Scientist: How does a small helical binder hold a surface where greasy side chains lie beside amides and charges that are at home in water? That is the problem at this site on a bacterial GNAT family N-acetyltransferase.

The target is: MAATPESIKVEPVAWLHPDAQAMRAQLSEELGARYLDRESIPNHLPREFFVDEVSVLFVAIARVQGLSIGHIALRRLGEEVELKNMYVARPLRGAGVAMRLLEAAETFAERRDVPRIILQTGDRQPEAVRFYLRMGYQRIPIYEPYQNLSYSNCFEKRFSN

The starting minibinder, 63 residues long, is: PPKTIPELMAEANALRAQMYEVQAAPDAHSRAGVARYKRLQRRKIAVKEKLYVLVVKKYGLGR

Predicted complex (target, then binder):
């Protein structure tokens, strides 16, 4: 059966917390490798693709015994709340870490009466697509600013009440 | 003998401290300063990859 869930701890942190910055650097390294052969990617992506201190609403880190193993963020995008920068270290995948991170973000959103969370993920991340579908997310049309990225998958989850 | 989780944690923490020192140096934004920071970052990631494997094993977290 699964390992003890108490060994994994999820903690909200500041956007600029060093562990959060480190997790985002690890995510960037992995995404770079997945898209190395994609020649259509622009040299300068729009600023709206990226979370910053102004737009960020929530950041959480997953840890085991002080070791950072995962990350999630929520940001404001226009009138929407968007999930960004979901990451779990590769050896830790399949242990429920992403679910724990997502639950923390969804709890944050629900407590603030956010009507839904939206997200975008690329076409070379089929494991992410399967995960969000399993967690109750539904496909939606590609939304701004991603409408000019032909390889995007977009999802939403609506909350009751 | 293979390094233990505490030994690897100490290595990762030492590399983090070295990265702070490089960022605080007067030449941090020079080509050489940026290269030193990235070398330390890559070494820290390599240490953390070993840690992830051991932690999965110790706590039964894979799958």

Colleague: The structures here are computed rather than measured, so every effect on binding is a prediction too. The binder mainly uses its second helix and the following loop, covering the target's Val64, Leu67, Pro91 and Leu92 and hydrogen bonding to its Gln26. Each trial is compared with the working design, the best so far.

Scientist: The binder's loop residue Leu61 rests against target Ala3, Ile8, Val64 and Leu92. What does Leu61→Gly do?

Colleague: Predicted affinity falls sharply, and no reliable bound arrangement emerges. Removing the side chain probably leaves that nonpolar patch uncovered and loosens the loop.

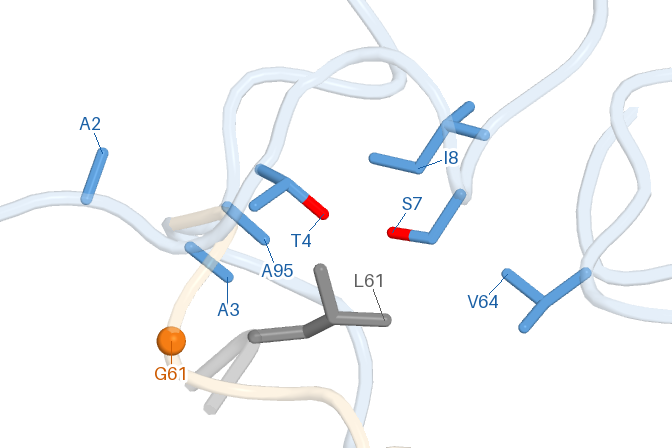
Leu61→Gly laid onto the earlier pose, with the old residue gray, the new one orange, and target residues including Ala3, Ile8 and Val64 blue. Here and below, any dashes link polar atoms that lie close in one sampled model; a bond that most other predictions lack is treated as absent in the text.

Scientist: And Leu61→Met, against the same patch?

Colleague: It is predicted to bind more weakly, with its placement uncertain. Methionine costs less than glycine, perhaps because it remains greasy while lacking leucine's branched shape.

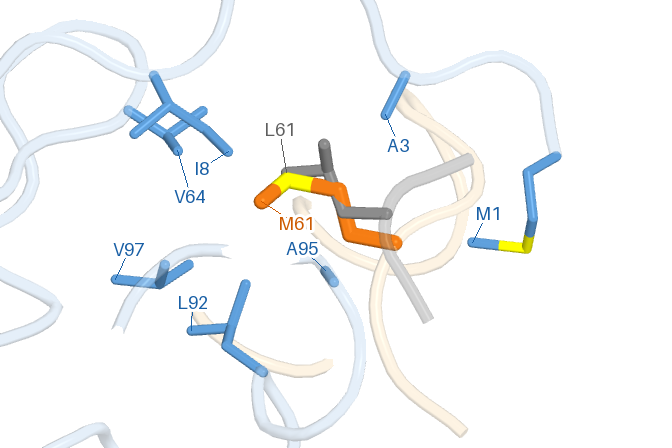
Leu61→Met with target Ala3, Ile8, Val64 and Leu92.

Scientist: Near the end of the binder's second helix, Tyr59 touches target Ser7, Val64 and Gln65. What about Tyr59→His?

Colleague: Predicted affinity is about the same, so tyrosine stays. Histidine keeps target Val64 and Gln65 and hydrogen bonds to the latter. That may offset losing Ser7, along with the contact between binder Met9 and target Leu67.

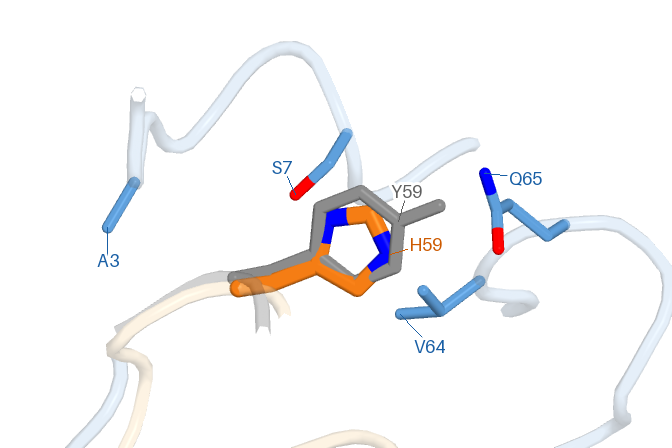
Tyr59→His with target Ser7, Val64 and Gln65.

Scientist: Binder Tyr52, on that helix, lies against target Leu67, Ile69, Ala89, Pro91 and Leu92, and hydrogen bonds to Gln26 and the Ser68 backbone. How does Tyr52→Met fare?

Colleague: Predicted binding hardly changes, and the replacement isn't kept. Methionine gives up the hydrogen bonds and Leu92 but retains the other nonpolar partners. Nearby, binder Val55 shifts from target Val64 to Gln65, and binder Met9 and Val56 lose some contact. A flexible greasy chain can apparently serve here.

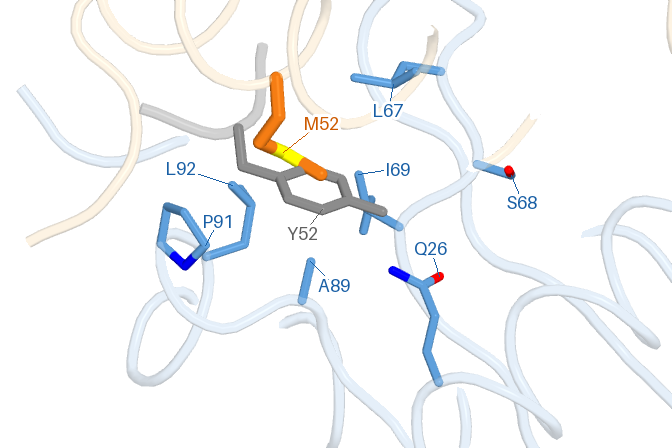
Tyr52→Met with target Gln26, Leu67, Ile69, Ala89 and Pro91.

Scientist: Its neighbour Leu51 leans on target Leu67. What happens with Leu51→Ile?

Colleague: Affinity is expected to stay level, so leucine remains. Isoleucine still meets Leu67, suggesting that either hydrocarbon shape will do. Binder Val53 picks up target Pro91, while binder Met9 leaves Leu67.

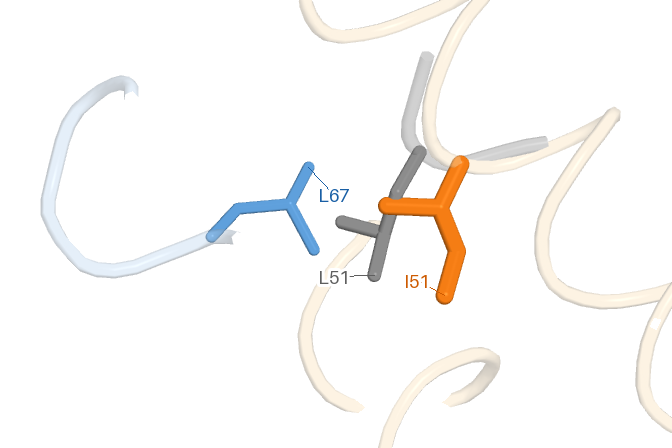
Leu51→Ile with target Leu67.

Scientist: What about Leu51→Asn, facing that same target leucine?

Colleague: That is predicted to diminish binding, and the binder has no dependable placement. Asparagine is close to leucine in size, so the likely trouble is a polar amide facing a side chain that cannot hydrogen bond to it.

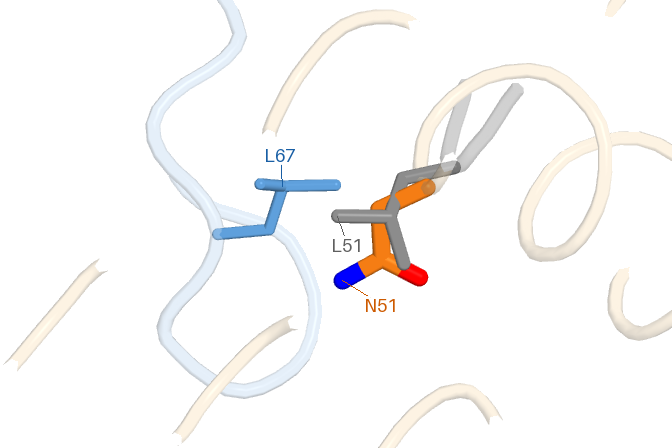
Leu51→Asn with target Leu67.

Scientist: Further along the binder's helix, Val56 meets target Pro91 and Leu92. What does Val56→Phe give?

Colleague: It is predicted to bind much more weakly, with no convincing complex. The ring may be too large for the space between the helix and this target surface.

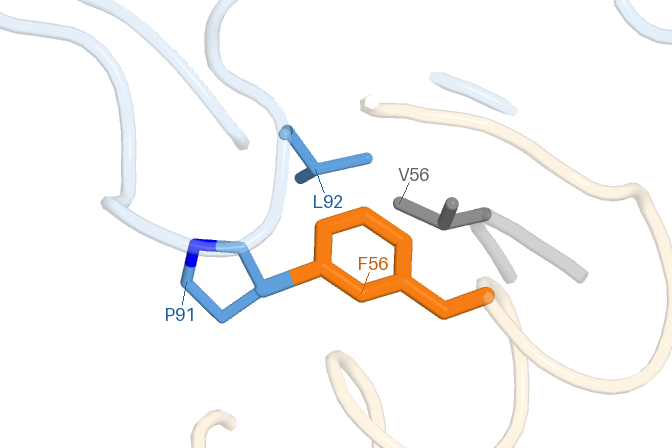
Val56→Phe with target Pro91 and Leu92.

Scientist: Back at the binder's contact with target Leu67, how does Leu51→Pro do?

Colleague: Predicted affinity falls steeply, and the docking is unresolved. Proline lacks the backbone hydrogen that a helix uses for bonding, so it probably distorts the segment carrying the interface.

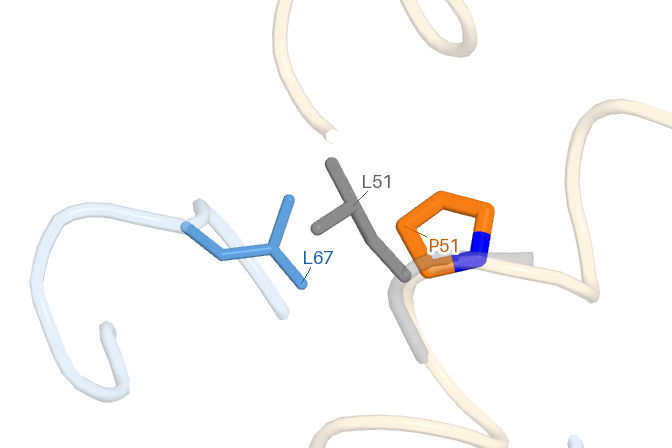
Leu51→Pro with target Leu67.

Scientist: And Leu61→His, where the binder's leucine covers target Ala3, Ile8, Val64 and Leu92?

Colleague: It is expected to reduce affinity greatly. No new contacts can be trusted, but a flat, polar ring seems a poor match for this hydrocarbon patch. With glycine and methionine, it suggests that both shape and greasiness matter.

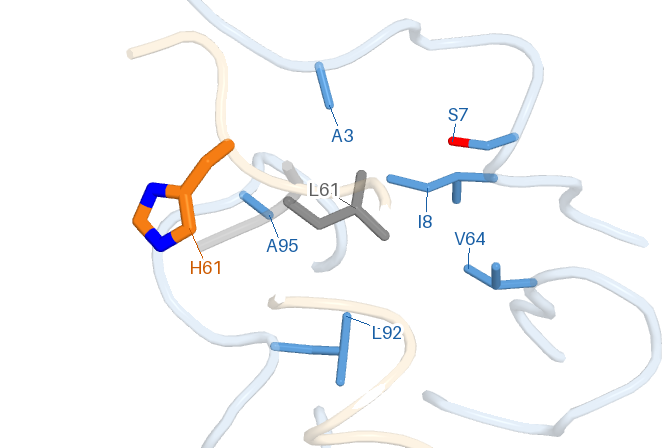
Leu61→His laid onto the earlier pose, with target Ala3, Ile8, Val64 and Leu92.

Scientist: What does Tyr59→Gln do at the contact with target Ser7, Val64 and Gln65?

Colleague: The variant is predicted to bind far more weakly and finds no settled position. Glutamine can hydrogen bond, as histidine does, so the feature that histidine preserves may be the flat ring.

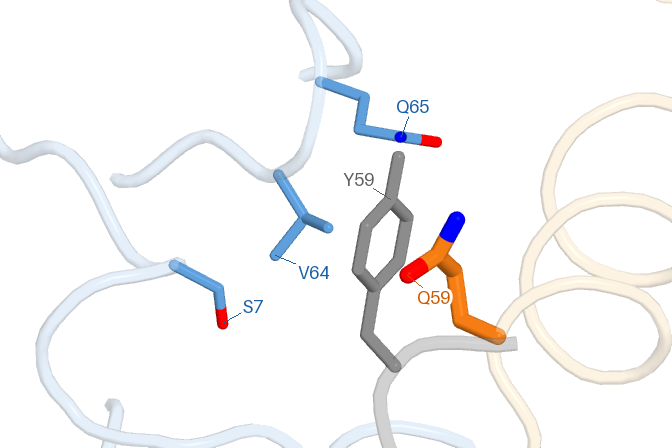
Tyr59→Gln with target Ser7, Val64 and Gln65.

Scientist: Glu49, on the binder's second helix, only grazes target Pro91. What about Glu49→Asp?

Colleague: Predicted affinity falls, leaving the bound geometry uncertain. So faint a contact doesn't explain it. The charge is unchanged, but aspartate's shorter reach or lower preference for helices could matter.

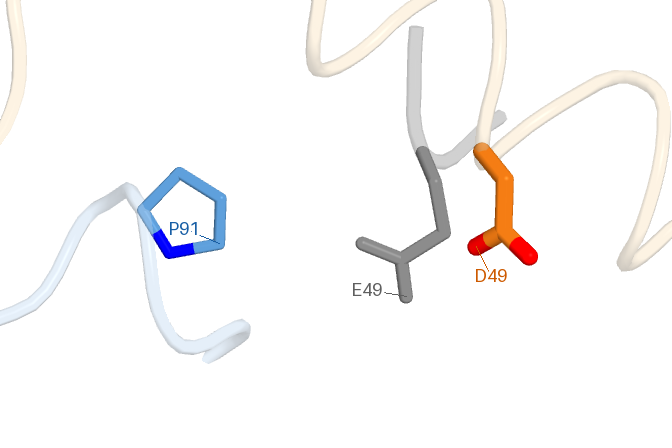
Glu49→Asp with target Pro91.

Scientist: How does Tyr52→Trp fare, where tyrosine spans target Gln26 and the patch around Ile69?

Colleague: It is predicted to diminish binding severely, with no clear way of docking. The double ring probably overfills a space that accepts tyrosine or methionine. The starting sequence is still the working design.

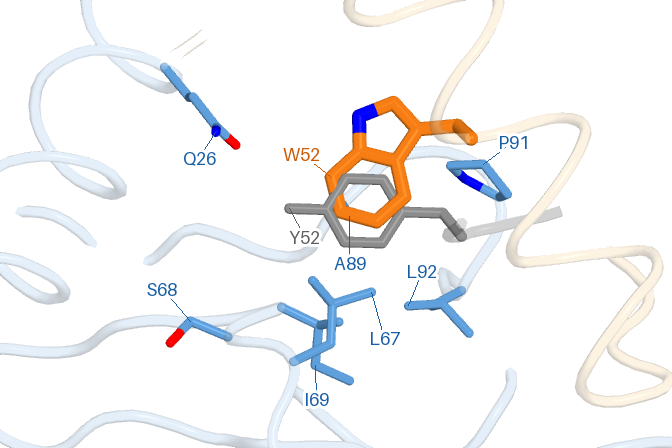
Tyr52→Trp with target Gln26, Leu67, Ile69 and Pro91.

Scientist: Binder Lys48, on the same helix, hydrogen bonds to target Gln26 and lies along Leu67. What does Lys48→Leu do?

Colleague: Predicted affinity rises sharply, and this becomes the working design. Leucine only brushes target Ala22, Gln26, Leu67 and Ser68, and binder Val55 loses target Val64, so the contacts alone don't account for it. Possibly leucine avoids the cost of partly burying a charge, which a hydrogen bond may not repay.

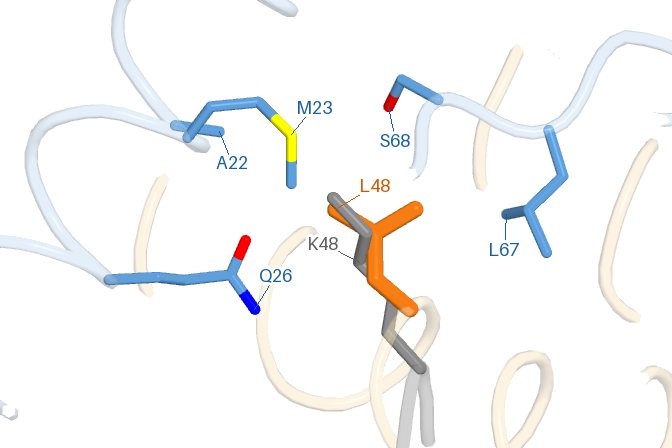
Lys48→Leu with target Ala22, Gln26, Leu67 and Ser68.

Scientist: Nearby, binder Ala46 has no steady contact with the target. What happens with Ala46→Pro?

Colleague: It is expected to reduce affinity, so alanine stays. Proline makes no lasting contact either, and binder Lys44 stops resting against target Asp19. A disturbed helix could pass the effect along to its neighbours.

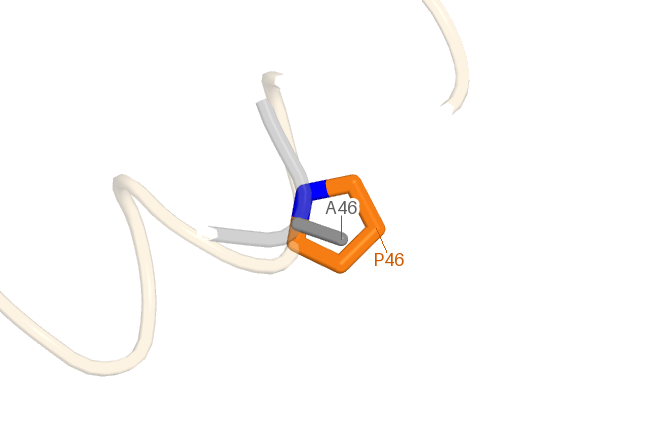
Ala46→Pro, with no target residue close enough to be drawn.

Scientist: What about Val56→Ala, opposite target Pro91 and Leu92?

Colleague: It is predicted to bind more tightly and is carried forward. Alanine keeps both partners, while binder Tyr52 settles against target Gln26 and loses its bond to the Ser68 backbone. A smaller side chain may let the helix seat better, which also fits the phenylalanine result.

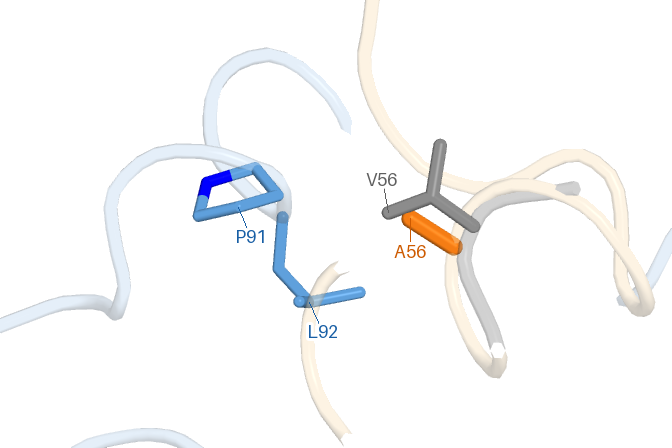
Val56→Ala with target Pro91 and Leu92.

Scientist: Binder Tyr52 now touches and hydrogen bonds to target Gln26, besides its nonpolar partners. What does Tyr52→Phe give?

Colleague: Predicted affinity falls a long way. The ring keeps target Leu67, Ile69, Ala89 and Pro91 but loses Gln26 and Leu92, and binder Gln41 leaves target Ala22. The hydroxyl seems valuable, yet methionine manages without one in the starting design. Perhaps a flexible chain adapts where a rigid ring needs a polar anchor, or the intervening replacements change what this position requires.

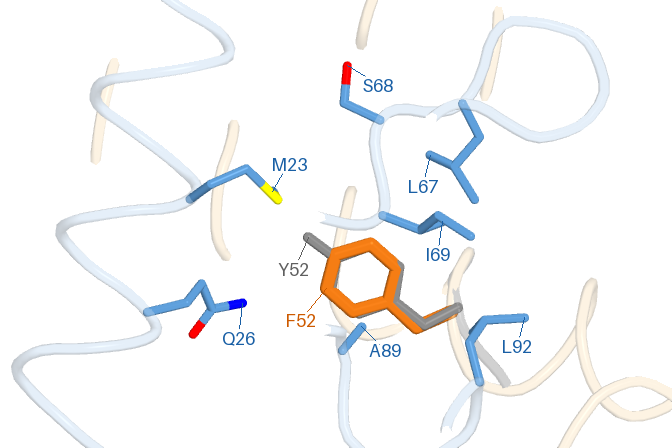
Tyr52→Phe with target Gln26, Leu67, Ile69 and Leu92.

Scientist: Lys44, earlier in the binder's second helix, rests on target Asp19 and forms a salt bridge with it. How does Lys44→Phe do?

Colleague: It is predicted to boost binding and joins the working design. The ring lies against target Asp19 and Ala22. An exposed salt bridge is often worth little in water, so covering more surface may pay better. Binder Arg16 also no longer sits near target Arg63, which could ease repulsion.

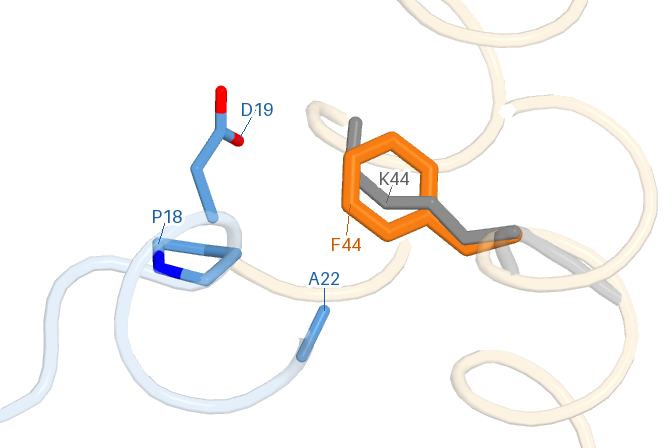
Lys44→Phe with target Pro18, Asp19 and Ala22.

Scientist: In the binder's loop, Gly60 just skims target Ala2. What about Gly60→Phe?

Colleague: Predicted affinity is essentially unchanged, so glycine stays. Phenylalanine reaches target Ala3, Val64, Leu92 and Ala95, but binder Leu61 loses Ala3, Val64 and Leu92. One greasy side chain appears simply to take over from another.

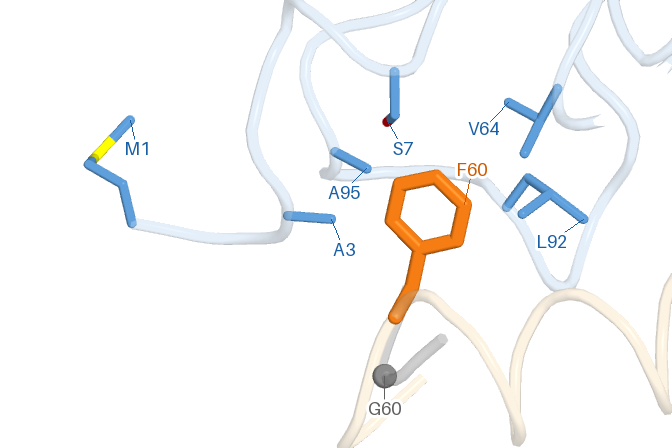
Gly60→Phe with target Ala3, Val64, Leu92 and Ala95.

Scientist: On the binder's first helix, Met19 touches target Pro18. What does Met19→Leu do?

Colleague: It is predicted to bind about equally well and isn't adopted. Leucine keeps Pro18, which seems to accept either nonpolar chain. Binder Arg16 gains contact with target Asp19, and binder Gln23 hydrogen bonds to target Gln21, without evident benefit.

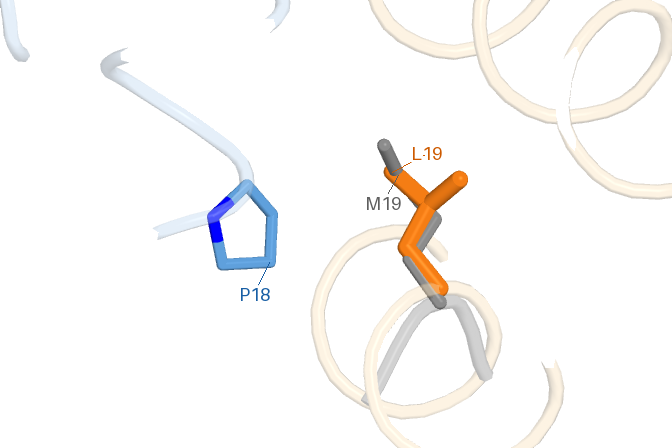
Met19→Leu with target Pro18.

Scientist: Which design comes out best overall?

Colleague: The one carrying Lys44→Phe + Lys48→Leu + Val56→Ala. It is predicted to bind much more tightly than the start, and its interface is modelled with confidence.

Its sequence is: PPKTIPELMAEANALRAQMYEVQAAPDAHSRAGVARYKRLQRRFIAVLEKLYVLVAKKYGLGR

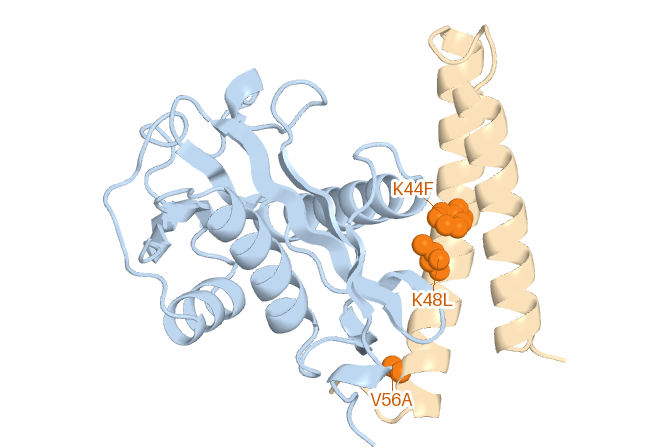
The whole final complex, with the target pale blue, the binder pale orange, and side chains that differ from the start as orange spheres.

Scientist: So what does this target want from a binder?

Colleague: The predictions favor an unbroken helix with a largely nonpolar face, sized to fit. At its centre, binder Tyr52 covers the patch around target Leu67 and Pro91 while hydrogen bonding to Gln26, as binder Glu49 also does in the final design. The binder's first helix adds contacts around target Pro18, including a salt bridge from its Arg16 to target Asp19.

Elsewhere on the binder, they favor phenylalanine at 44 and especially leucine at 48 over lysine, even though the lysines make polar contacts. Position 51 suits leucine or isoleucine, 56 a small alanine, 59 a ring such as tyrosine or histidine, and 61 leucine.

They disfavor proline in the second helix, even away from the target, along with a bulky ring at 56, asparagine at 51, glutamine at 59, aspartate at 49, and glycine, methionine or histidine at 61. At 52, where methionine is tolerated in the starting design, neither phenylalanine nor tryptophan is predicted to stand in for tyrosine.